Fitting an antibody to a helix end on a DUF488 protein

The surface this antibody covers is the end of a helix, the short turn and strand that follow it, and part of a neighboring helix. It mixes charged side chains, hydrophobic ones and exposed backbone. The target is a DUF488 domain-containing protein from Pseudomonadota, and the binder is an antibody Fv. All structures here are computed, and each outcome reflects how a structure prediction model scores that variant's interface, with nothing measured.

Target sequence: MKTSYFAKYKNGDGAISIATYPPRYLRGKIVSYPPLAPQFNFRIPYDEYVVKYQEQLSKLDPQKVWDDLHQLANGAEPVLLCYEAPPFDKVNFCHRFMAAEWLEKELGAKIIEWTPNTYQYKDWK

Starting design: VH: EVQLVQSGAEVKKPGESLKISCKGSGYTSTVYRMHWVRQAPGQRLEWMGSINAQDGEPAYNQKFKDRFVFSLDTSVSTAYLQISSLKAEDTAVYYCARQRRAALAYWGQGTTVTVSS VL: DIQMTQSPSSVSASVGDRVTITCSASQGIGNDLNWYQQKPGKAPKLLIYHAKKLASGVPSRFSGSGSGTDFTLTISSLQPEDFATYYCQYYYLSTSTFGGGTKLEIK

Here is the predicted structure of the unmutated complex.
């Protein structure tokens, strides 16, 4: 499983939006997984955001989330997408890394941010 | 139902090698971490290390990195522990355990290994 | 390198008693602590994860408390099937350490 952001990965194989509102140009084209989208007022400082998102995650079954994401990817490797481009700090941050860290901690999974060198998708046909 | 079934008891002589199997069933996802835990007679549990099912990458407790090898065959959902150059001190019960919620939620029945001359 | 110290090493108690077992970490570990029960000749069984959360199928008489360095497992009313050895475990990502265990015996 990997993470990336809409501007870089676009709608490639296994793309799953975990944003509350995916980009308009992807509406009806991208699969969403709402349980990993923030279900609180996400326009709040980083430290409060982390607490609320961790509380949201604590109510989920990490194995069910993992299985759901793989089913949605329909045979491809799941790639979780939201908006923010790295580098991250307390002003520029994304819940996709919090979700990734949670799955790594809970299941022992390894999740990395996608780069062009890791994935040579359709654009090289 | 998640189940872990380990290979049977083994009696070995010092200097021999062995390979313990741990076959998992009852789950649909393959990406998880399998752990190995040792318990010598009358002693505490010892965490030996784990292996990531996603990429086959092991993580060893420093104490167990020299003669102990973890491996996986994902095509048959089986983890392996190989011990080389067996010593009398390797006499123990060896458990596999599957991680969930940052805990060892599912355990194999254990494999008893006896190393004696 | 985190060390886990359990106390007492053994405890003798009667059915119906309230029993507490403690586990101390050599440095702060947040809530990265699990509790296991092991009966003779059997594999360990997960009781508590994330310091305080009860594992599936575990009776409500078991509870966990603490955070940081000091943790407690409590059995509110001891039952005959609870006589066993109890282990705490620090677990974080790819690193783990078990405590020395506490043997709970019938009085």
């Amino acid at each position: 499983m990997k993470t990336s952001y809409f501007a870089k990965y676009k709608n490639g194989d296994g793309a799953i939006s975990i944003a509350t509102y995916p980009p308009r140009y992807l509406r009806g084209k991208i699969v969403s997984y709402p349980p990993l989208a923030p279900q609180f007022n996400f326009r709040i400082p980083y430290d409060e955001y982390v607490v609320k998102y961790q509380e949201q995650l604590s109510k989920l079954d990490p194995q069910k989330v993992w299985d759901d994401l793989h089913q949605l990817a329909n045979g491809a490797e799941p790639v979780l997408l939201c908006y923010e481009a790295p580098p991250f700090d307390k002003v520029n941050f994304c819940h996709r890394f919090m979700a990734a860290e949670w799955l790594e901690k809970e299941l022992g999974a390894k999740i990395i941010e996608w780069t062009p060198n890791t994935y040579q998708y359709k654009d090289w046909k | 139902e998640v189940q872990l079934v380990q290979s049977g008891a083994e009696v070995k002589k010092p200097g021999e090698s062995l390979k313990i199997s741990c076959k998992g069933s009852g789950y649909t996802s393959t990406v998880y971490r399998m752990h190995w835990v040792r318990q010598a007679p009358g002693q505490r549990l010892e965490w030996m290390g784990s292996i990531n099912a996603q990429d086959g990458e092991p993580a060893y407790n420093q104490k167990f990195k020299d003669r102990f090898v973890f491996s996986l065959d994902t095509s048959v959902s089986t983890a392996y522990l190989q011990i080389s150059s067996l010593k009398a001190e390797d006499t123990a019960v060896y458990y596999c355990a599957r991680q969930r919620r940052a805990a060892l939620a599912y355990w194999g029945q254990g494999t008893t290994v006896t190393v004696s001359s | 390198d985190i060390q886990m110290t359990q106390s007492p090493s053994s405890v003798s108690a009667s059915v119906g008693d309230r029993v507490t077992i403690t586990c101390s970490a050599s440095q702060g570990i947040g809530n990265d602590l699990n509790w296991y029960q092991q009966k003779p000749g059997k594999a360990p069984k997960l009781l508590i994860y994330h310091a305080k959360k009860l594992a599936s199928g575990v009776p409500s008489r078991f509870s966990g408390s603490g955070s940081g360095t000091d943790f407690t497992l409590t059995i509110s009313s001891l039952q005959p099937e609870d006589f066993a050895t109890y282990y705490c475990q620090y677990y974080y990502l790819s690193t783990s350490t078990f405590g020395g265990g506490t043997k709970l015996e019938i009085k």

Binder residues carry H: for the heavy chain or L: for the light chain, and target residues have no prefix. Numbering is sequential along each chain. Each round modifies the running best, initially the starting design.

Round 1 pairs H:R33Y with H:Q54W. H:R33 only grazes L107 and G108, while H:Q54 lies against K110 and hydrogen bonds to its backbone. The pair is predicted to be damaging, and the model cannot place the antibody reliably. The aromatic rings may crowd the turn, though neither edit can be blamed alone.

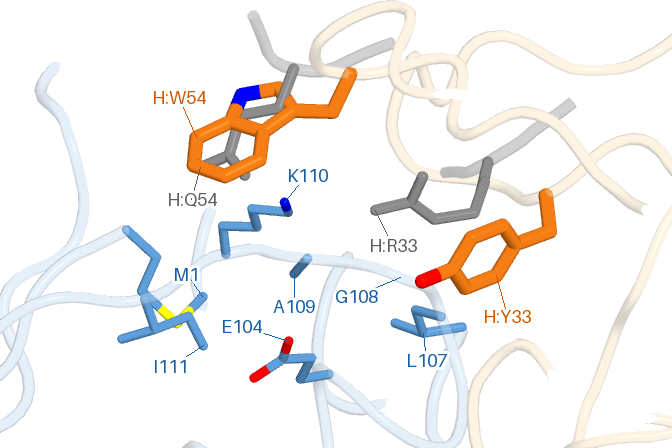
H:Q54W and H:R33Y near target L107, G108 and K110, with old side chains gray, new ones orange and target residues blue. The close-ups each come from a single predicted structure, whose polar contacts are dashed; the discussion ignores those that don't recur across predictions.

Round 2 tries L:H50L, replacing a histidine that hydrogen bonds to E106. The variant is inferior by the score, and its pose is uncertain. Leucine's side chain cannot hydrogen bond to a carboxylate, which is a likely cause.

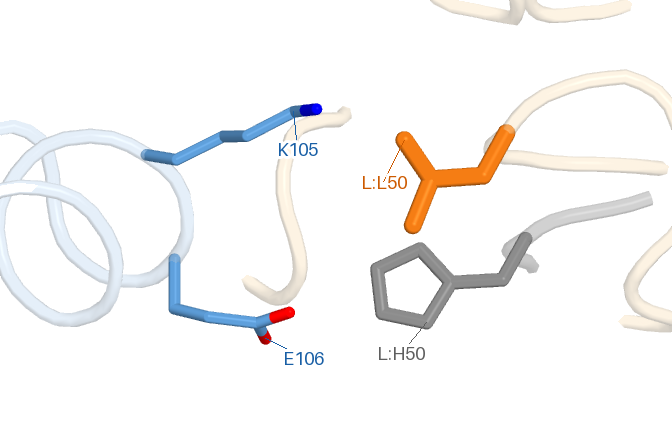
L:H50L beside target K105 and E106.

In round 3, L:D32H changes an aspartate that forms a salt bridge with K105. The modelled interface deteriorates, leaving no dependable arrangement to inspect. A mostly neutral histidine is probably a poor substitute for a negative charge beside lysine.

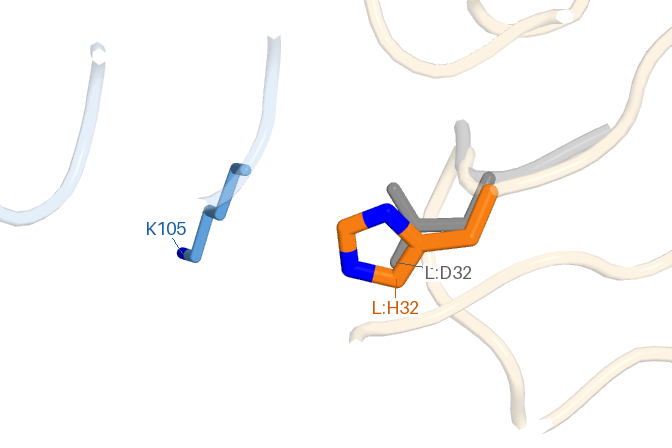
L:D32H beside target K105.

Round 4 replaces the same partner of K105 through L:D32T. This is predicted to be damaging, again without a trustworthy pose. Threonine is small and polar but uncharged, so the two substitutions together suggest that charge matters here.

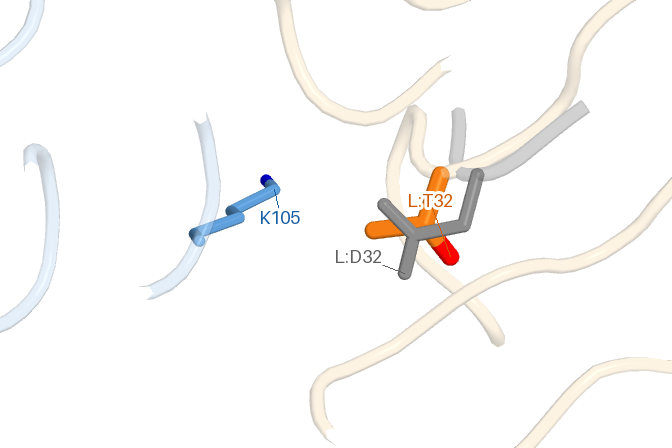
L:D32T beside target K105.

Round 5 combines H:S29F and H:R100I. The serine hydrogen bonds to W66, and the arginine makes a salt bridge with D61. By the score the result is inferior, and the model is unsure how it docks. Trading polar partners for hydrophobic groups may be the cost, but the two effects cannot be separated.

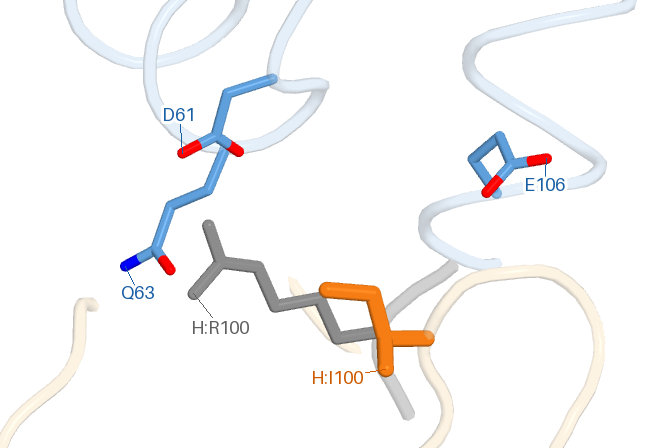
H:R100I near target D61, Q63 and E106.

Round 6 makes H:N52R in the second heavy-chain loop, where asparagine hydrogen bonds to the backbone of G108. The modelled interface improves greatly, and this becomes the running best. The arginine rests against K110, bringing like charges together, so its own contact does not readily explain the gain. The nearby acids H:D55 and H:E57 might offset the repulsion. Elsewhere, H:V31 gains contact with L107 as H:Q99 loses it, and L:Y92 meets K105, suggesting a broader adjustment of the fit.

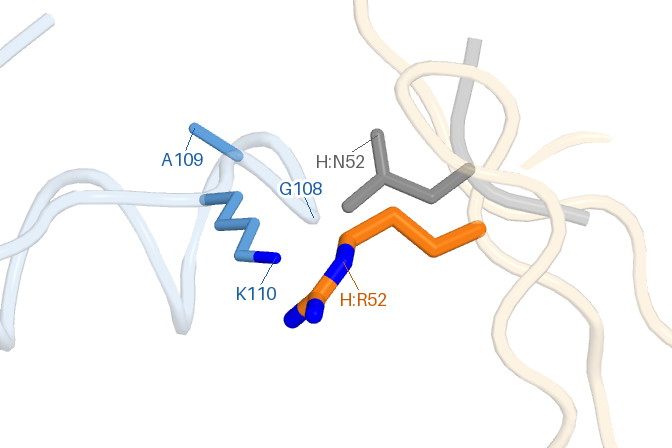
H:N52R beside target G108, A109 and K110.

Round 7 introduces L:L93I in the third light-chain loop, where leucine leans on E104 and K105. The edit is predicted to be advantageous and is carried forward. Isoleucine keeps those contacts and also reaches E101. Branching closer to the backbone may fit it better against the hydrocarbon stems of these charged helix residues.

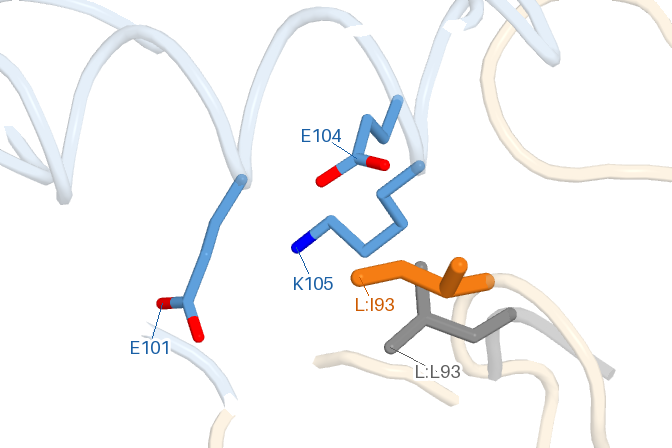
L:L93I against target E101, E104 and K105.

Round 8 joins H:V31T with L:D32Y. The valine nestles among W66, L107 and A109, and the aspartate touches K105 and pairs with its charge. The variant is far inferior by the score, with no reliable placement. Putting a hydroxyl in a hydrophobic patch and removing a salt bridge could each contribute.

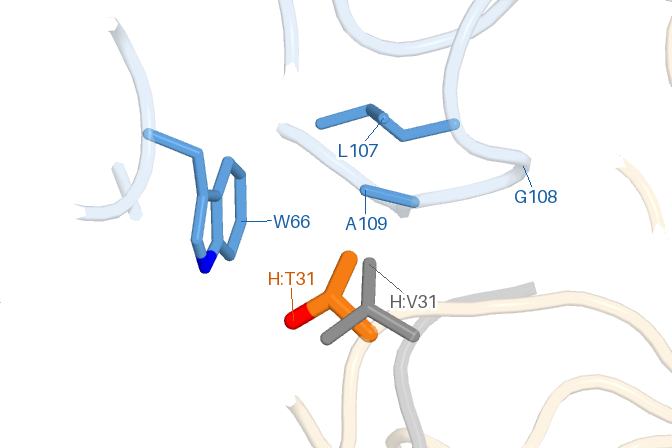
H:V31T among target W66, L107, G108 and A109.

Round 9 brings H:L104M and L:L33F, at positions with no consistent contact with the target. The pair is superior by the score, and both edits join the running best. Neither new side chain makes a lasting target contact, but L:Y92 now lies against E101, while H:A102 loses its backbone hydrogen bond and packing with E106. Altered packing within the antibody may shift the loops. Which edit is responsible is unknown.

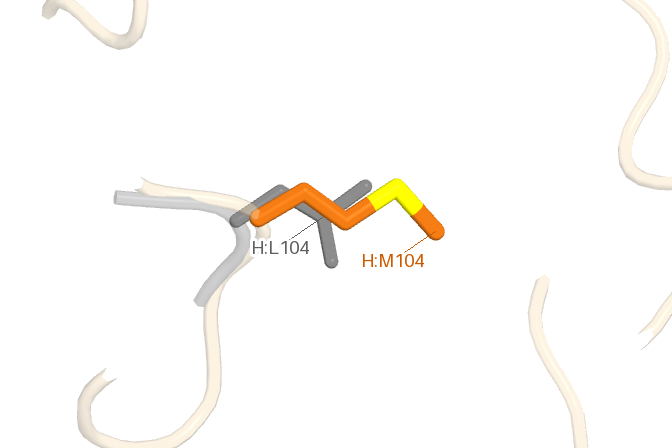
H:L104M, with no target residue close enough to draw.

Round 10 tests H:A105G, at a residue in the third heavy-chain loop that does not regularly touch the target. It is predicted to be tolerated, with essentially no change, and the running best keeps alanine. Glycine also makes no persistent contact, so the methyl group seems to matter little.

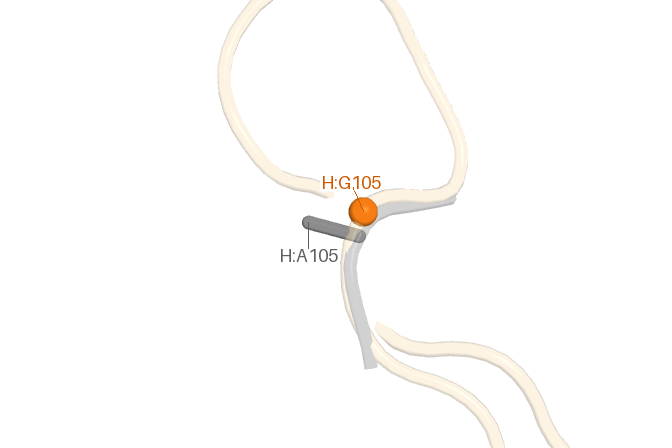
H:A105G, with no target residue within drawing range.

Round 11 couples H:D55S with H:R101V. The aspartate sits against K110 in a salt bridge. The arginine touches P62 and holds E106 through both a salt bridge and a backbone hydrogen bond. The modelled interface deteriorates sharply. Serine only brushes K110, and valine keeps just the backbone bond. H:R52 gains a hydrogen bond to the G108 backbone and H:A102 recovers its E106 contacts, but these apparently cannot make up for the lost charge pairing and packing. Either edit could dominate.

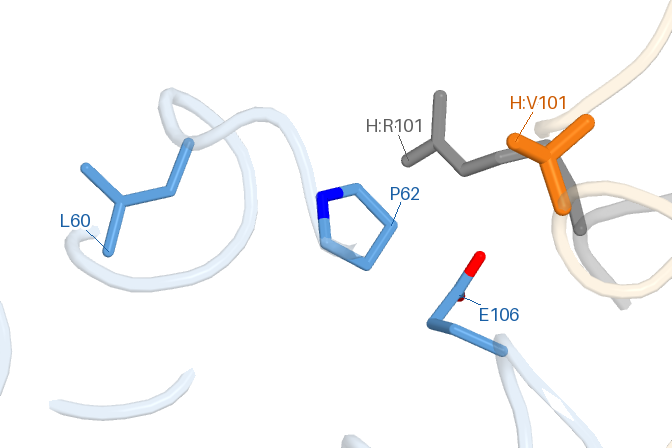
H:R101V near target L60, P62 and E106.

Round 12 applies L:H50L to the current running best, where histidine still hydrogen bonds to E106. The edit is predicted to be damaging. This time the leucine can be placed, and it scarcely reaches E106, supporting the idea that the position needs a polar partner for glutamate.

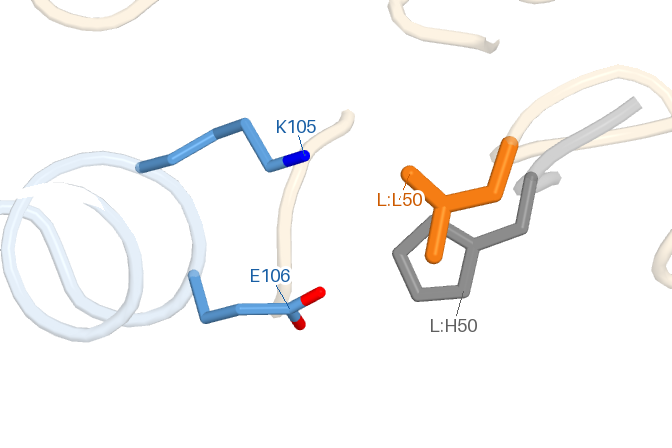
L:H50L near target K105 and E106.

In round 13, H:Y32H replaces a tyrosine whose backbone hydrogen bonds to that of L107. The score rates it far inferior. Histidine hydrogen bonds to Q63 and touches W66 and L107, while H:Q54 gains contact with A109, H:R100 with D61 and H:R101 with the L60 backbone. However, H:V31 leaves L107 and A109, and H:D55 no longer lies against K110. The new contacts may come at the expense of more valuable packing.

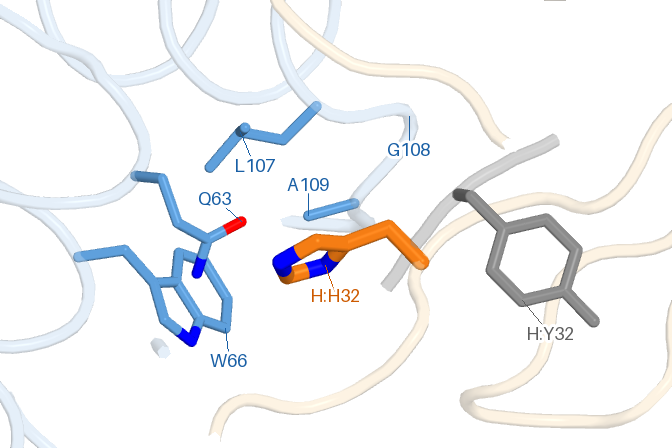
H:Y32H near target Q63, W66 and L107.

Round 14 makes L:I93F, where isoleucine covers E101, E104 and K105. The modelled interface deteriorates. Phenylalanine touches the same residues and H:A102 regains E106, but the H:R101 salt bridge to E106, the L:Y92 hydrogen bond to E101 and the H:D55 packing against K110 disappear. The larger ring may nudge the antibody out of position.

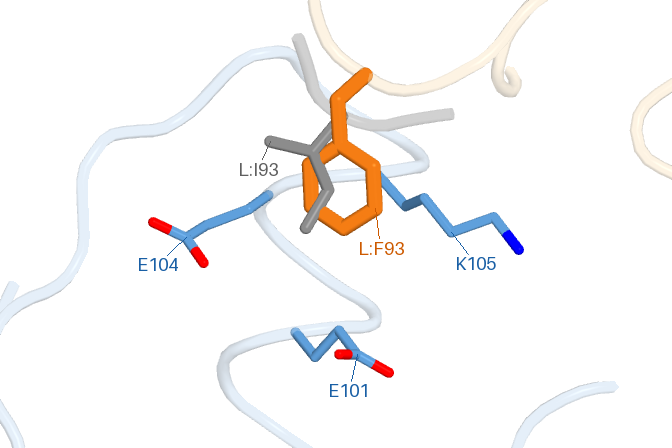
L:I93F against target E101, E104 and K105.

Round 15 tries H:R33G, removing a side chain that only skims L107 and G108. This is predicted to be severely damaging. Glycine takes over the backbone hydrogen bond to L107 from H:Y32, and H:D55 loses its hold on K110. New contacts link H:R52 to A109, H:R100 to D61 and H:R101 to the L60 backbone. The arginine may support the surrounding loops, or glycine may leave the backbone too flexible.

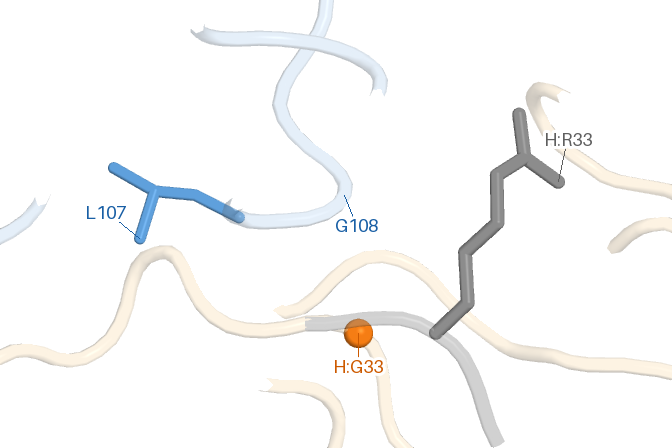
H:R33G beside target L107 and G108.

Round 16 makes H:R52N, returning the arginine that rests on K110 to the starting asparagine. The modelled interface deteriorates greatly. The hydrogen bond to the G108 backbone returns, along with a salt bridge from H:E57 to K110. These look favorable, so the contacts leave the outcome unexplained, but the preference for arginine holds in both backgrounds.

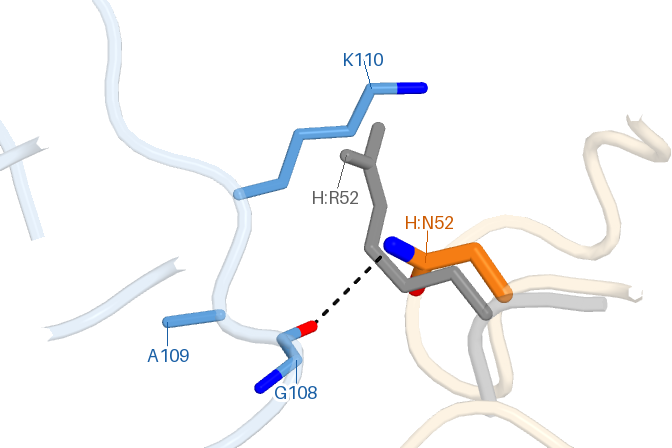
H:R52N beside target G108, A109 and K110.

The best design overall comes from round 9 and carries H:N52R, H:L104M, L:L33F and L:L93I. It is far superior to the start by the score, and its interface is predicted with confidence.

Final design: VH: EVQLVQSGAEVKKPGESLKISCKGSGYTSTVYRMHWVRQAPGQRLEWMGSIRAQDGEPAYNQKFKDRFVFSLDTSVSTAYLQISSLKAEDTAVYYCARQRRAAMAYWGQGTTVTVSS VL: DIQMTQSPSSVSASVGDRVTITCSASQGIGNDFNWYQQKPGKAPKLLIYHAKKLASGVPSRFSGSGSGTDFTLTISSLQPEDFATYYCQYYYISTSTFGGGTKLEIK

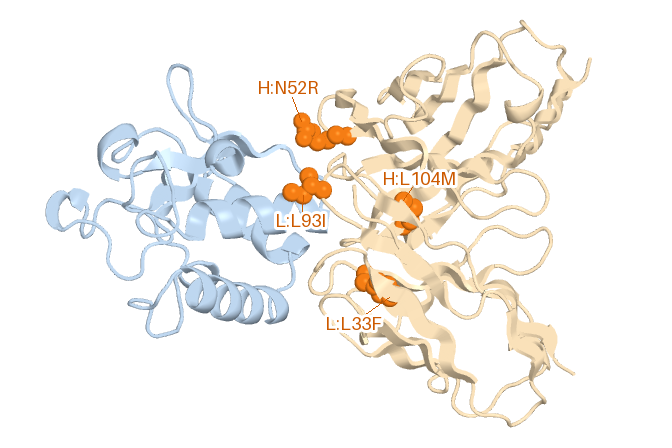
The final complex, with the target pale blue, the binder pale orange and side chains that differ from the start as orange spheres.

The predictions favor a binder that meets the exposed backbone at the helix end and matches the charges around it. H:Y32, H:Q54, H:Q99 and H:R101 supply hydrogen bonds to that backbone, and the small hydrophobic H:V31 sits among W66, L107 and A109. Acids at L:D32 and H:D55 face K105 and K110, while the hydrogen bond donor L:H50 and the positive H:R101 face E106. The evidence for H:V31, H:D55 and H:R101 comes from contacts and paired edits only.

Along the helix, the modelled fit is best with L:Y92 beside the compact, branched L:I93. The predictions also favor H:R52 despite its like-charged neighbor, and H:M104 with L:F33 behind the interface. They argue against neutralizing the charged partners, putting leucine at L:H50 or a bulky ring at L:I93, and replacing H:Y32 or H:R33, whose side chains appear to matter more than their direct contacts suggest.